# Designing a minibinder against a Rap1a immunity protein domain-containing protein

Target, from Paraglaciecola (possibly one domain of the protein): MSKYMKYMLIGMVLISFSNHGVQTPDERSLSTALTAAAAMVNKSAPQMLDEETRLDSAATFRNFIIYNNTMVNYSAEQLDITLFDPLIQESVIAPLCSNEKLSGFIELGVVMVYRYLGKNGAFITELSKDMATCNEAK

Starting binder, 64 residues: MSKKRKELEKILKENGLDGLSEEVLNKLVALYVEQDEFIKFMKKKHKKALEKAFDAVLIKRKKK

The site spans target helices around Ala33, Leu87 and Phe105 and strands bearing Leu49, Tyr67 and Tyr114. The binder's long second helix runs across this largely nonpolar surface, while its first helix and the following loop sit beside target Ser29 and Thr32.

All structures here, and all verdicts on whether a change helps or hurts binding, are computed rather than measured. Each variant changes binder residues in the running best, initially the starting design.

1. What happens when Lys27 goes to Ile and Tyr32 to Glu? The modelled interface deteriorates sharply. In the second helix, Lys27 originally meets target Leu108, and Tyr32 covers target Ala36, Ala37 and Met40. A carboxylate probably suits that nonpolar patch poorly, but the variant cannot be placed reliably, so its contacts are unknown.

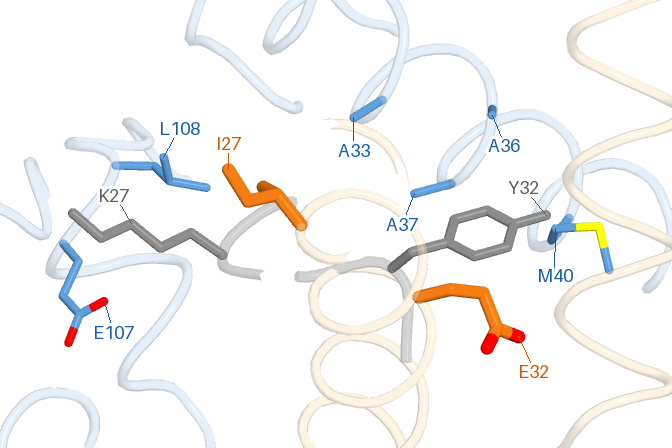
Tyr32 to Glu and Lys27 to Ile, with old side chains gray, new ones orange, and target residues, including Ala36, Met40 and Leu108, blue. In every panel, a dashed line is a polar contact in that particular model; only those that persist from model to model count as bonds in the text.

2. How does the binder fare with Met42 to Gln, Leu50 to Phe and Lys52 to Gly? Computed binding is about the same, and the running best stays. Gln42 gives up target Leu49 but hydrogen-bonds to target Tyr114. Phe50 leaves target Asp50 and reaches Met71, Phe84, Leu87 and Ile88, while position 52 has no steady contact either way. Gains and losses may cancel.

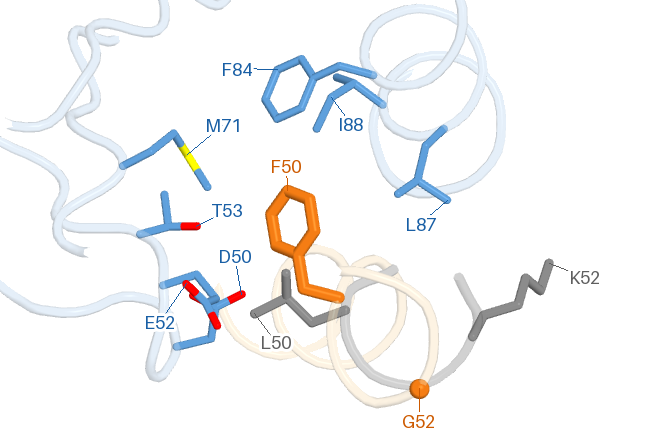
Leu50 to Phe and Lys52 to Gly, with target Glu52, Met71, Phe84 and Leu87.

3. What follows from Leu20 to Phe and Phe38 to Tyr? Computed binding goes down steeply. Loop position 20 still touches target Ser29, and Tyr38 keeps its neighbours while adding a hydrogen bond to target Tyr114. Binder Leu17, Leu28 and Leu31 lose contacts, however, so the added bulk may disturb the fit elsewhere.

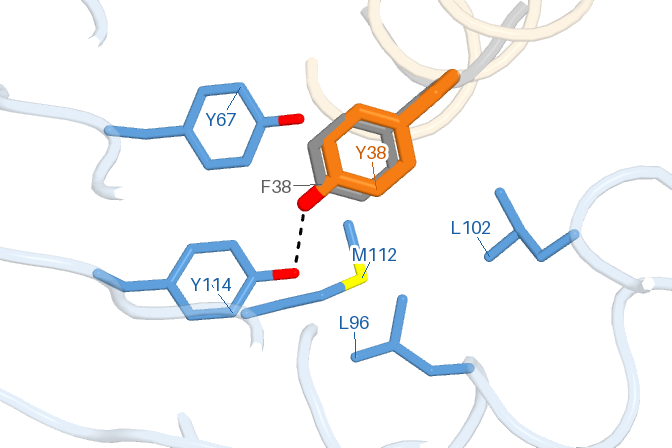
Phe38 to Tyr, with target Tyr67, Leu102, Met112 and Tyr114.

4. What do Lys43 to Glu, Phe54 to Met and Val57 to Ala do? Together they are predicted to be harmful. Position 43 loses its hydrogen bond to target Gln47, Met54 exchanges target Glu52 for Phe84, and the shorter Ala57 no longer reaches target Leu87. The missing donor and reduced nonpolar coverage could both contribute.

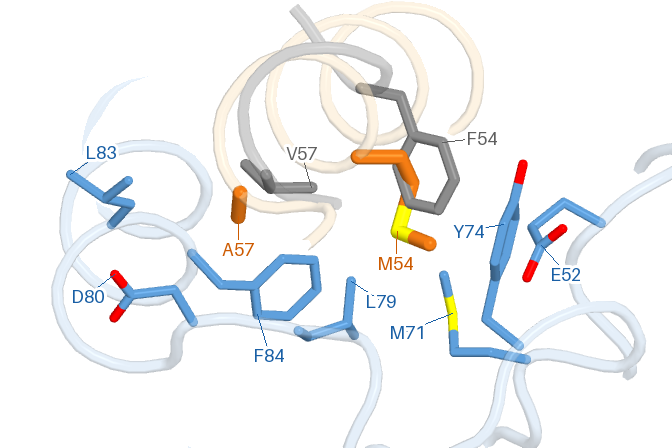
Phe54 to Met and Val57 to Ala, with target Met71, Tyr74, Leu83 and Phe84.

5. How do Phe41 to Glu, Val57 to Thr and Leu58 to Met compare with the running best? This variant is a poorer predicted binder. Glu41 hydrogen-bonds to target Asn99 but abandons Pro95 and Leu96. Thr57 only grazes target Leu83, and Met58 takes over the backbone hydrogen bond to target Asp80. Putting polar groups against nonpolar patches is a plausible cost.

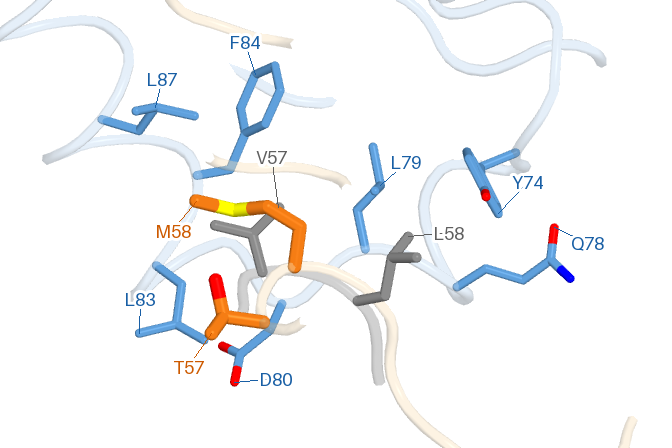
Leu58 to Met and Val57 to Thr, with target Leu79, Asp80, Leu83 and Phe84.

6. What comes of Tyr32 to Phe, Gln35 to Glu and His46 to Ala? Computed binding falls a long way. In the running best, Gln35 hydrogen-bonds to target Tyr67 and His46 to target Tyr116. Glu brings charge to a mostly nonpolar spot, Ala has no side-chain hydrogen bond to offer, and Phe lacks the hydroxyl. Without a dependable bound structure, these remain only possible causes.

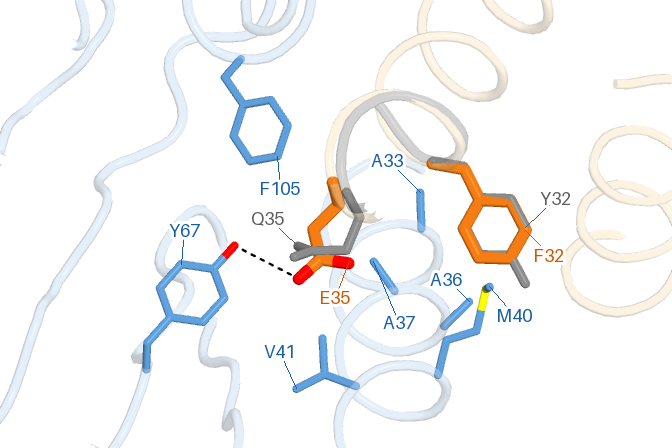
Gln35 to Glu and Tyr32 to Phe, with target Ala37, Met40, Val41 and Tyr67.

7. What is the effect of Val24 to Asn, Lys27 to Asn and Ile39 to Leu? The modelled interface deteriorates. Asn24 gains a hydrogen bond to target Asp26, Asn27 adds target Glu107, and position 39 stays marginal. These local contacts do not explain the decline, though binder Asn15, His46 and Phe54 lose contacts farther away.

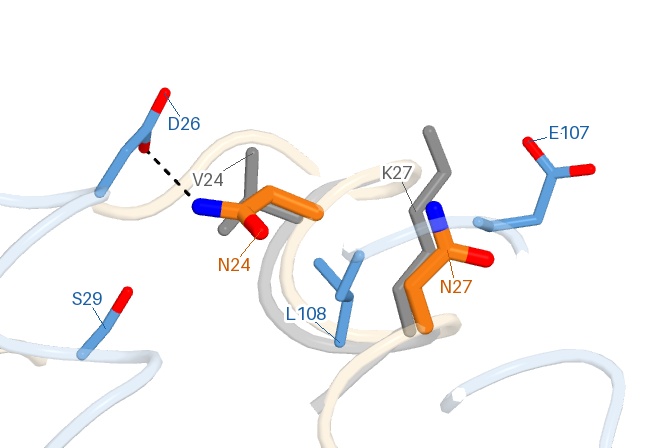
Lys27 to Asn and Val24 to Asn, with target Asp26, Ser29, Glu107 and Leu108.

8. What if Leu17 goes to Phe, Leu31 to Asn and Phe41 to Glu? The result is a much poorer predicted binder. Phe17 loses target Thr32, Asn31 loses target Leu34 and Leu108, and Glu41 merely brushes target Asn99. Positions 31 and 41 face hydrophobic surfaces, which polar replacements probably cover badly.

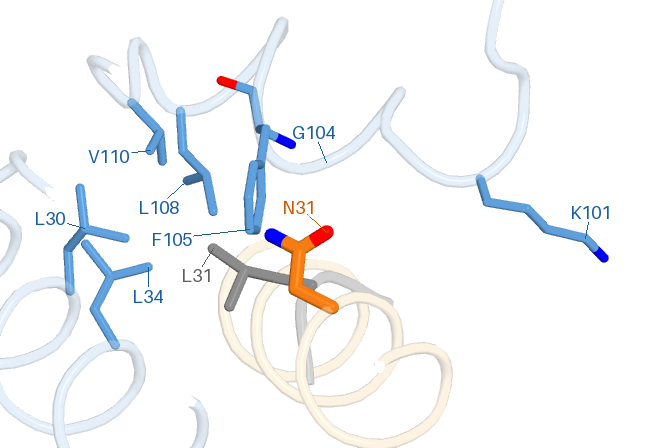
Leu31 to Asn, with target Leu34, Gly104, Phe105 and Leu108.

9. Where do Asn15 to Ser, Ile39 to Phe and Met42 to Trp lead? The combination is predicted to be very harmful. Ser15 trades target Thr32 for a backbone hydrogen bond with Arg28. Phe39 settles against target Val41, Gln47 and Leu55, and Trp42 spreads to further target residues, including Tyr67. Binder Gln35 meanwhile loses its packing against target Val41 and Tyr67, suggesting that the rings crowd it out.

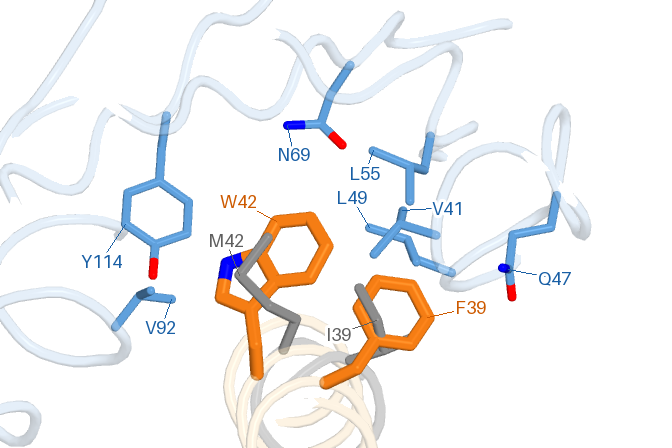
Met42 to Trp and Ile39 to Phe, with target Val41, Leu49, Leu55 and Tyr114.

10. In the first helix, what do Leu8 to Trp and Leu12 to Asn bring? Computed binding goes down greatly. The leucines rest against target Ala33, Ser29 and Thr32, whereas neither replacement holds a steady contact. Binder Leu17, Leu20 and Leu28 also lose contacts, as though this end of the binder were unseated.

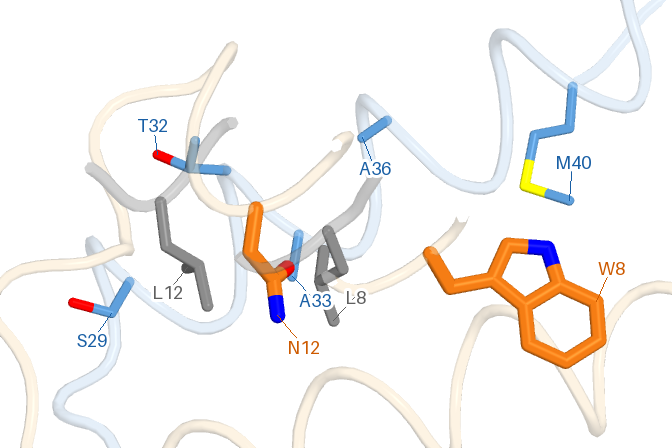
Leu12 to Asn and Leu8 to Trp, with target Ser29, Thr32 and Ala33.

11. How does a variant with Lys27 to Phe and Phe38 to Ile perform? It is a poorer predicted binder. Phe27 adds target Gly104 and Glu107, while Ile38 gains target Phe105 but loses Met112 and Tyr114. The shorter, branched side chain may reach the target's strands less well.

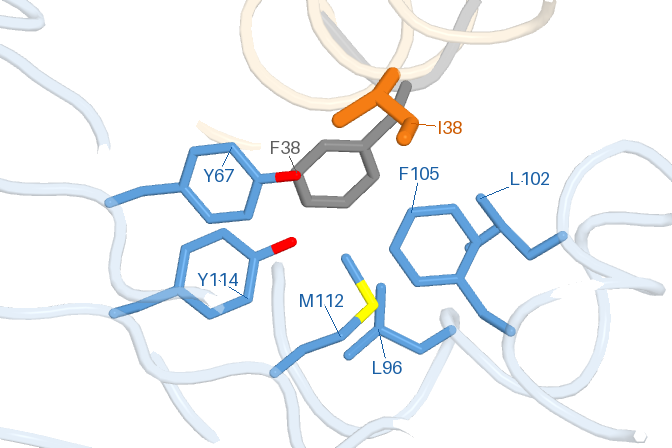
Phe38 to Ile, with target Tyr67, Phe105, Met112 and Tyr114.

12. What results from Asn15 to Leu and Ala49 to Val? The modelled interface deteriorates markedly. Leu15 still meets target Thr32, and Val49 keeps target Leu87 while adding Ile88. The contacts leave this large decline unexplained.

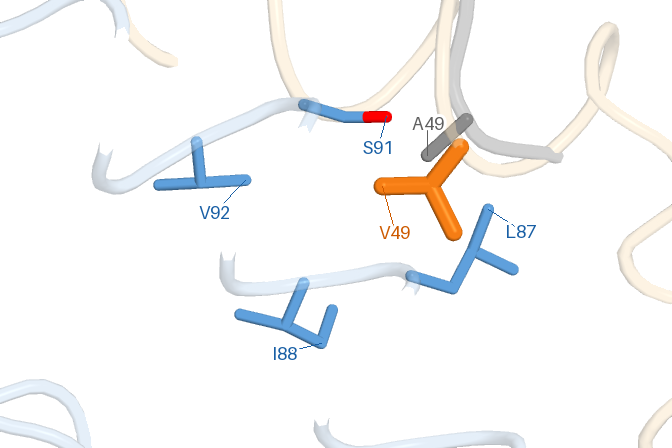
Ala49 to Val, with target Leu87, Ile88, Ser91 and Val92.

13. What happens with Val24 to Arg, Glu34 to Gly and Lys45 to Ile? Computed binding goes up, and this variant becomes the running best. Where Val24 hardly reaches the target, Arg24 forms a salt bridge with target Asp26 and hydrogen-bonds to its backbone and to Ser29. Gly34 surrenders hydrogen bonds to target Ser103 and Gly104, and Ile45 keeps target Val92 but loses Pro95. The arginine's network may outweigh these losses, although no variant isolates it.

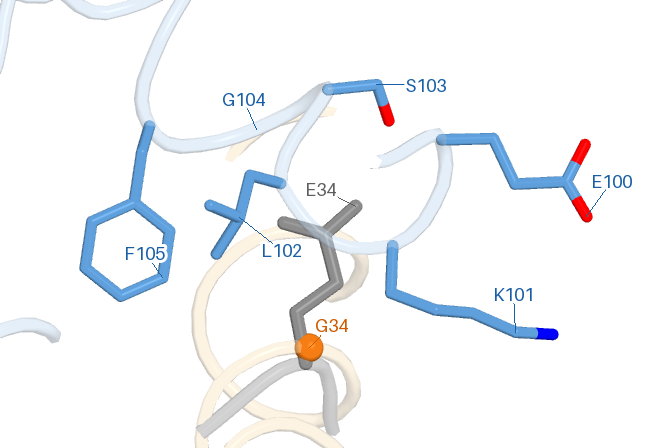
Glu34 to Gly, with target Lys101, Ser103, Gly104 and Phe105.

14. What is the effect of Lys27 to Asn, Lys47 to Glu and Lys63 to Arg? They are predicted to be harmless, with no clear gain, and are not kept. Asn27 retains target Leu108 but loses Glu107, Glu47 makes a backbone hydrogen bond with target Asp50, and position 63 still has no lasting contact. These lysines seem to contribute little here.

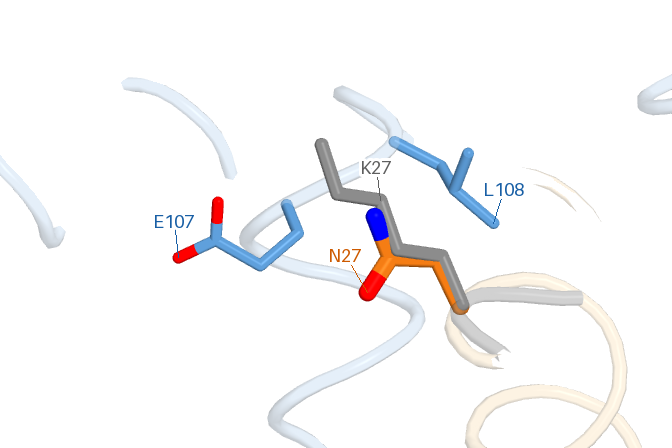
Lys27 to Asn, with target Glu107 and Leu108.

15. What comes of Phe38 to Glu and Ala49 to Leu? The modelled interface improves, and both changes join the running best. Glu38 loses target Leu96 and Leu102 but keeps Tyr67 and Met112 and hydrogen-bonds to Tyr114. Leu49 turns a glancing touch on target Leu87 into steady nonpolar contact. Either change could be responsible, but the hydrogen bond alone seems no guarantee, since Tyr38 also makes one in variant 3.

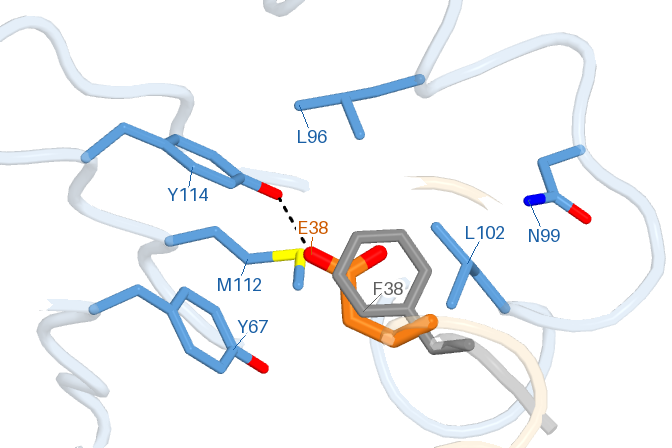
Phe38 to Glu, with target Tyr67, Leu102, Met112 and Tyr114.

16. How does the binder fare with Leu20 to Tyr, Arg24 to Ala and Glu37 to Lys? Computed binding drops far below that of the running best. Ala24 loses the whole network with target Asp26 and Ser29. Tyr20 still touches target Ser29, and Lys37 stays beside target Lys101, now pairing like charges. Lost polar bonds, loop bulk and repulsion may all contribute.

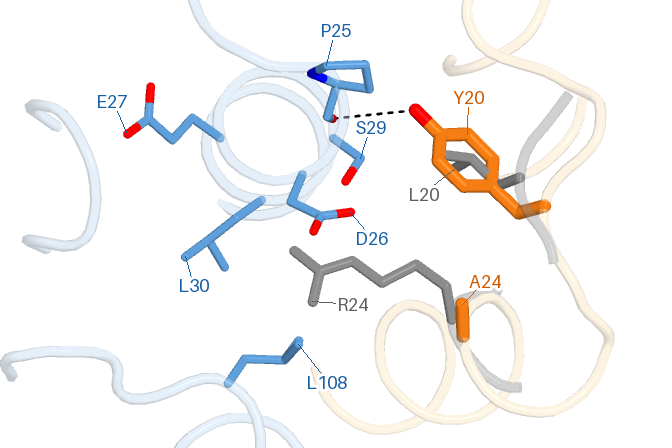
Arg24 to Ala and Leu20 to Tyr, with target Pro25, Asp26 and Ser29.

The best design overall is variant 15, a far better predicted binder than the start, with a confidently modelled interface. It carries Val24 to Arg, Glu34 to Gly, Phe38 to Glu, Lys45 to Ile and Ala49 to Leu.

Final sequence: MSKKRKELEKILKENGLDGLSEERLNKLVALYVGQDEEIKFMKKIHKKLLEKAFDAVLIKRKKK

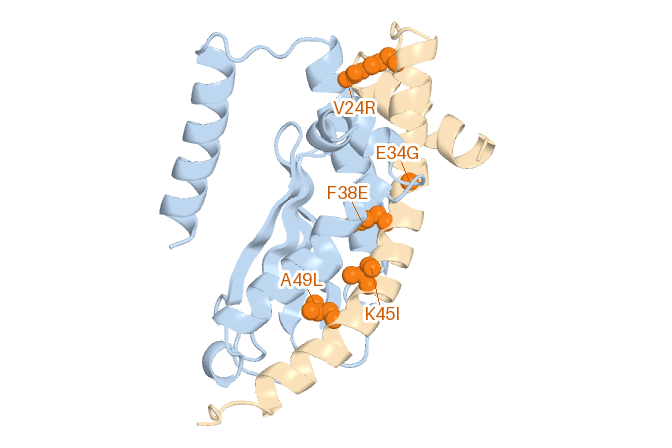
The whole final complex, with the target pale blue, the binder pale orange and side chains that differ from the start as orange spheres.

What does this target want from a binder? Because the changes come in groups, single-position preferences are inferences. The predictions favor a long hydrophobic face: binder Leu8, Leu12 and Leu28 against the target helix around Ser29 and Ala33, Leu31 against target Leu34 and Phe105, and Tyr32 over target Ala36 and Met40. Farther along, they favor Phe41 at target Pro95, with Ile45 and Leu49 beside target Val92 and Leu87.

They also favor well-placed polar side chains: binder Arg24 at target Asp26, Gln35 at target Tyr67, Lys43 at target Gln47 and His46 at target Tyr116. Position 38 accepts Phe or Glu, both reaching target Tyr67 and Met112, and the hydrogen bonds of binder Glu34 appear dispensable in the final design.

The predictions disfavor combinations that put aromatic rings at binder position 20, crowd positions 39 and 42, replace Asn15, or introduce Asn or Glu at the nonpolar contacts of positions 12, 31, 32 and 41. Touching more target residues does not by itself raise computed binding.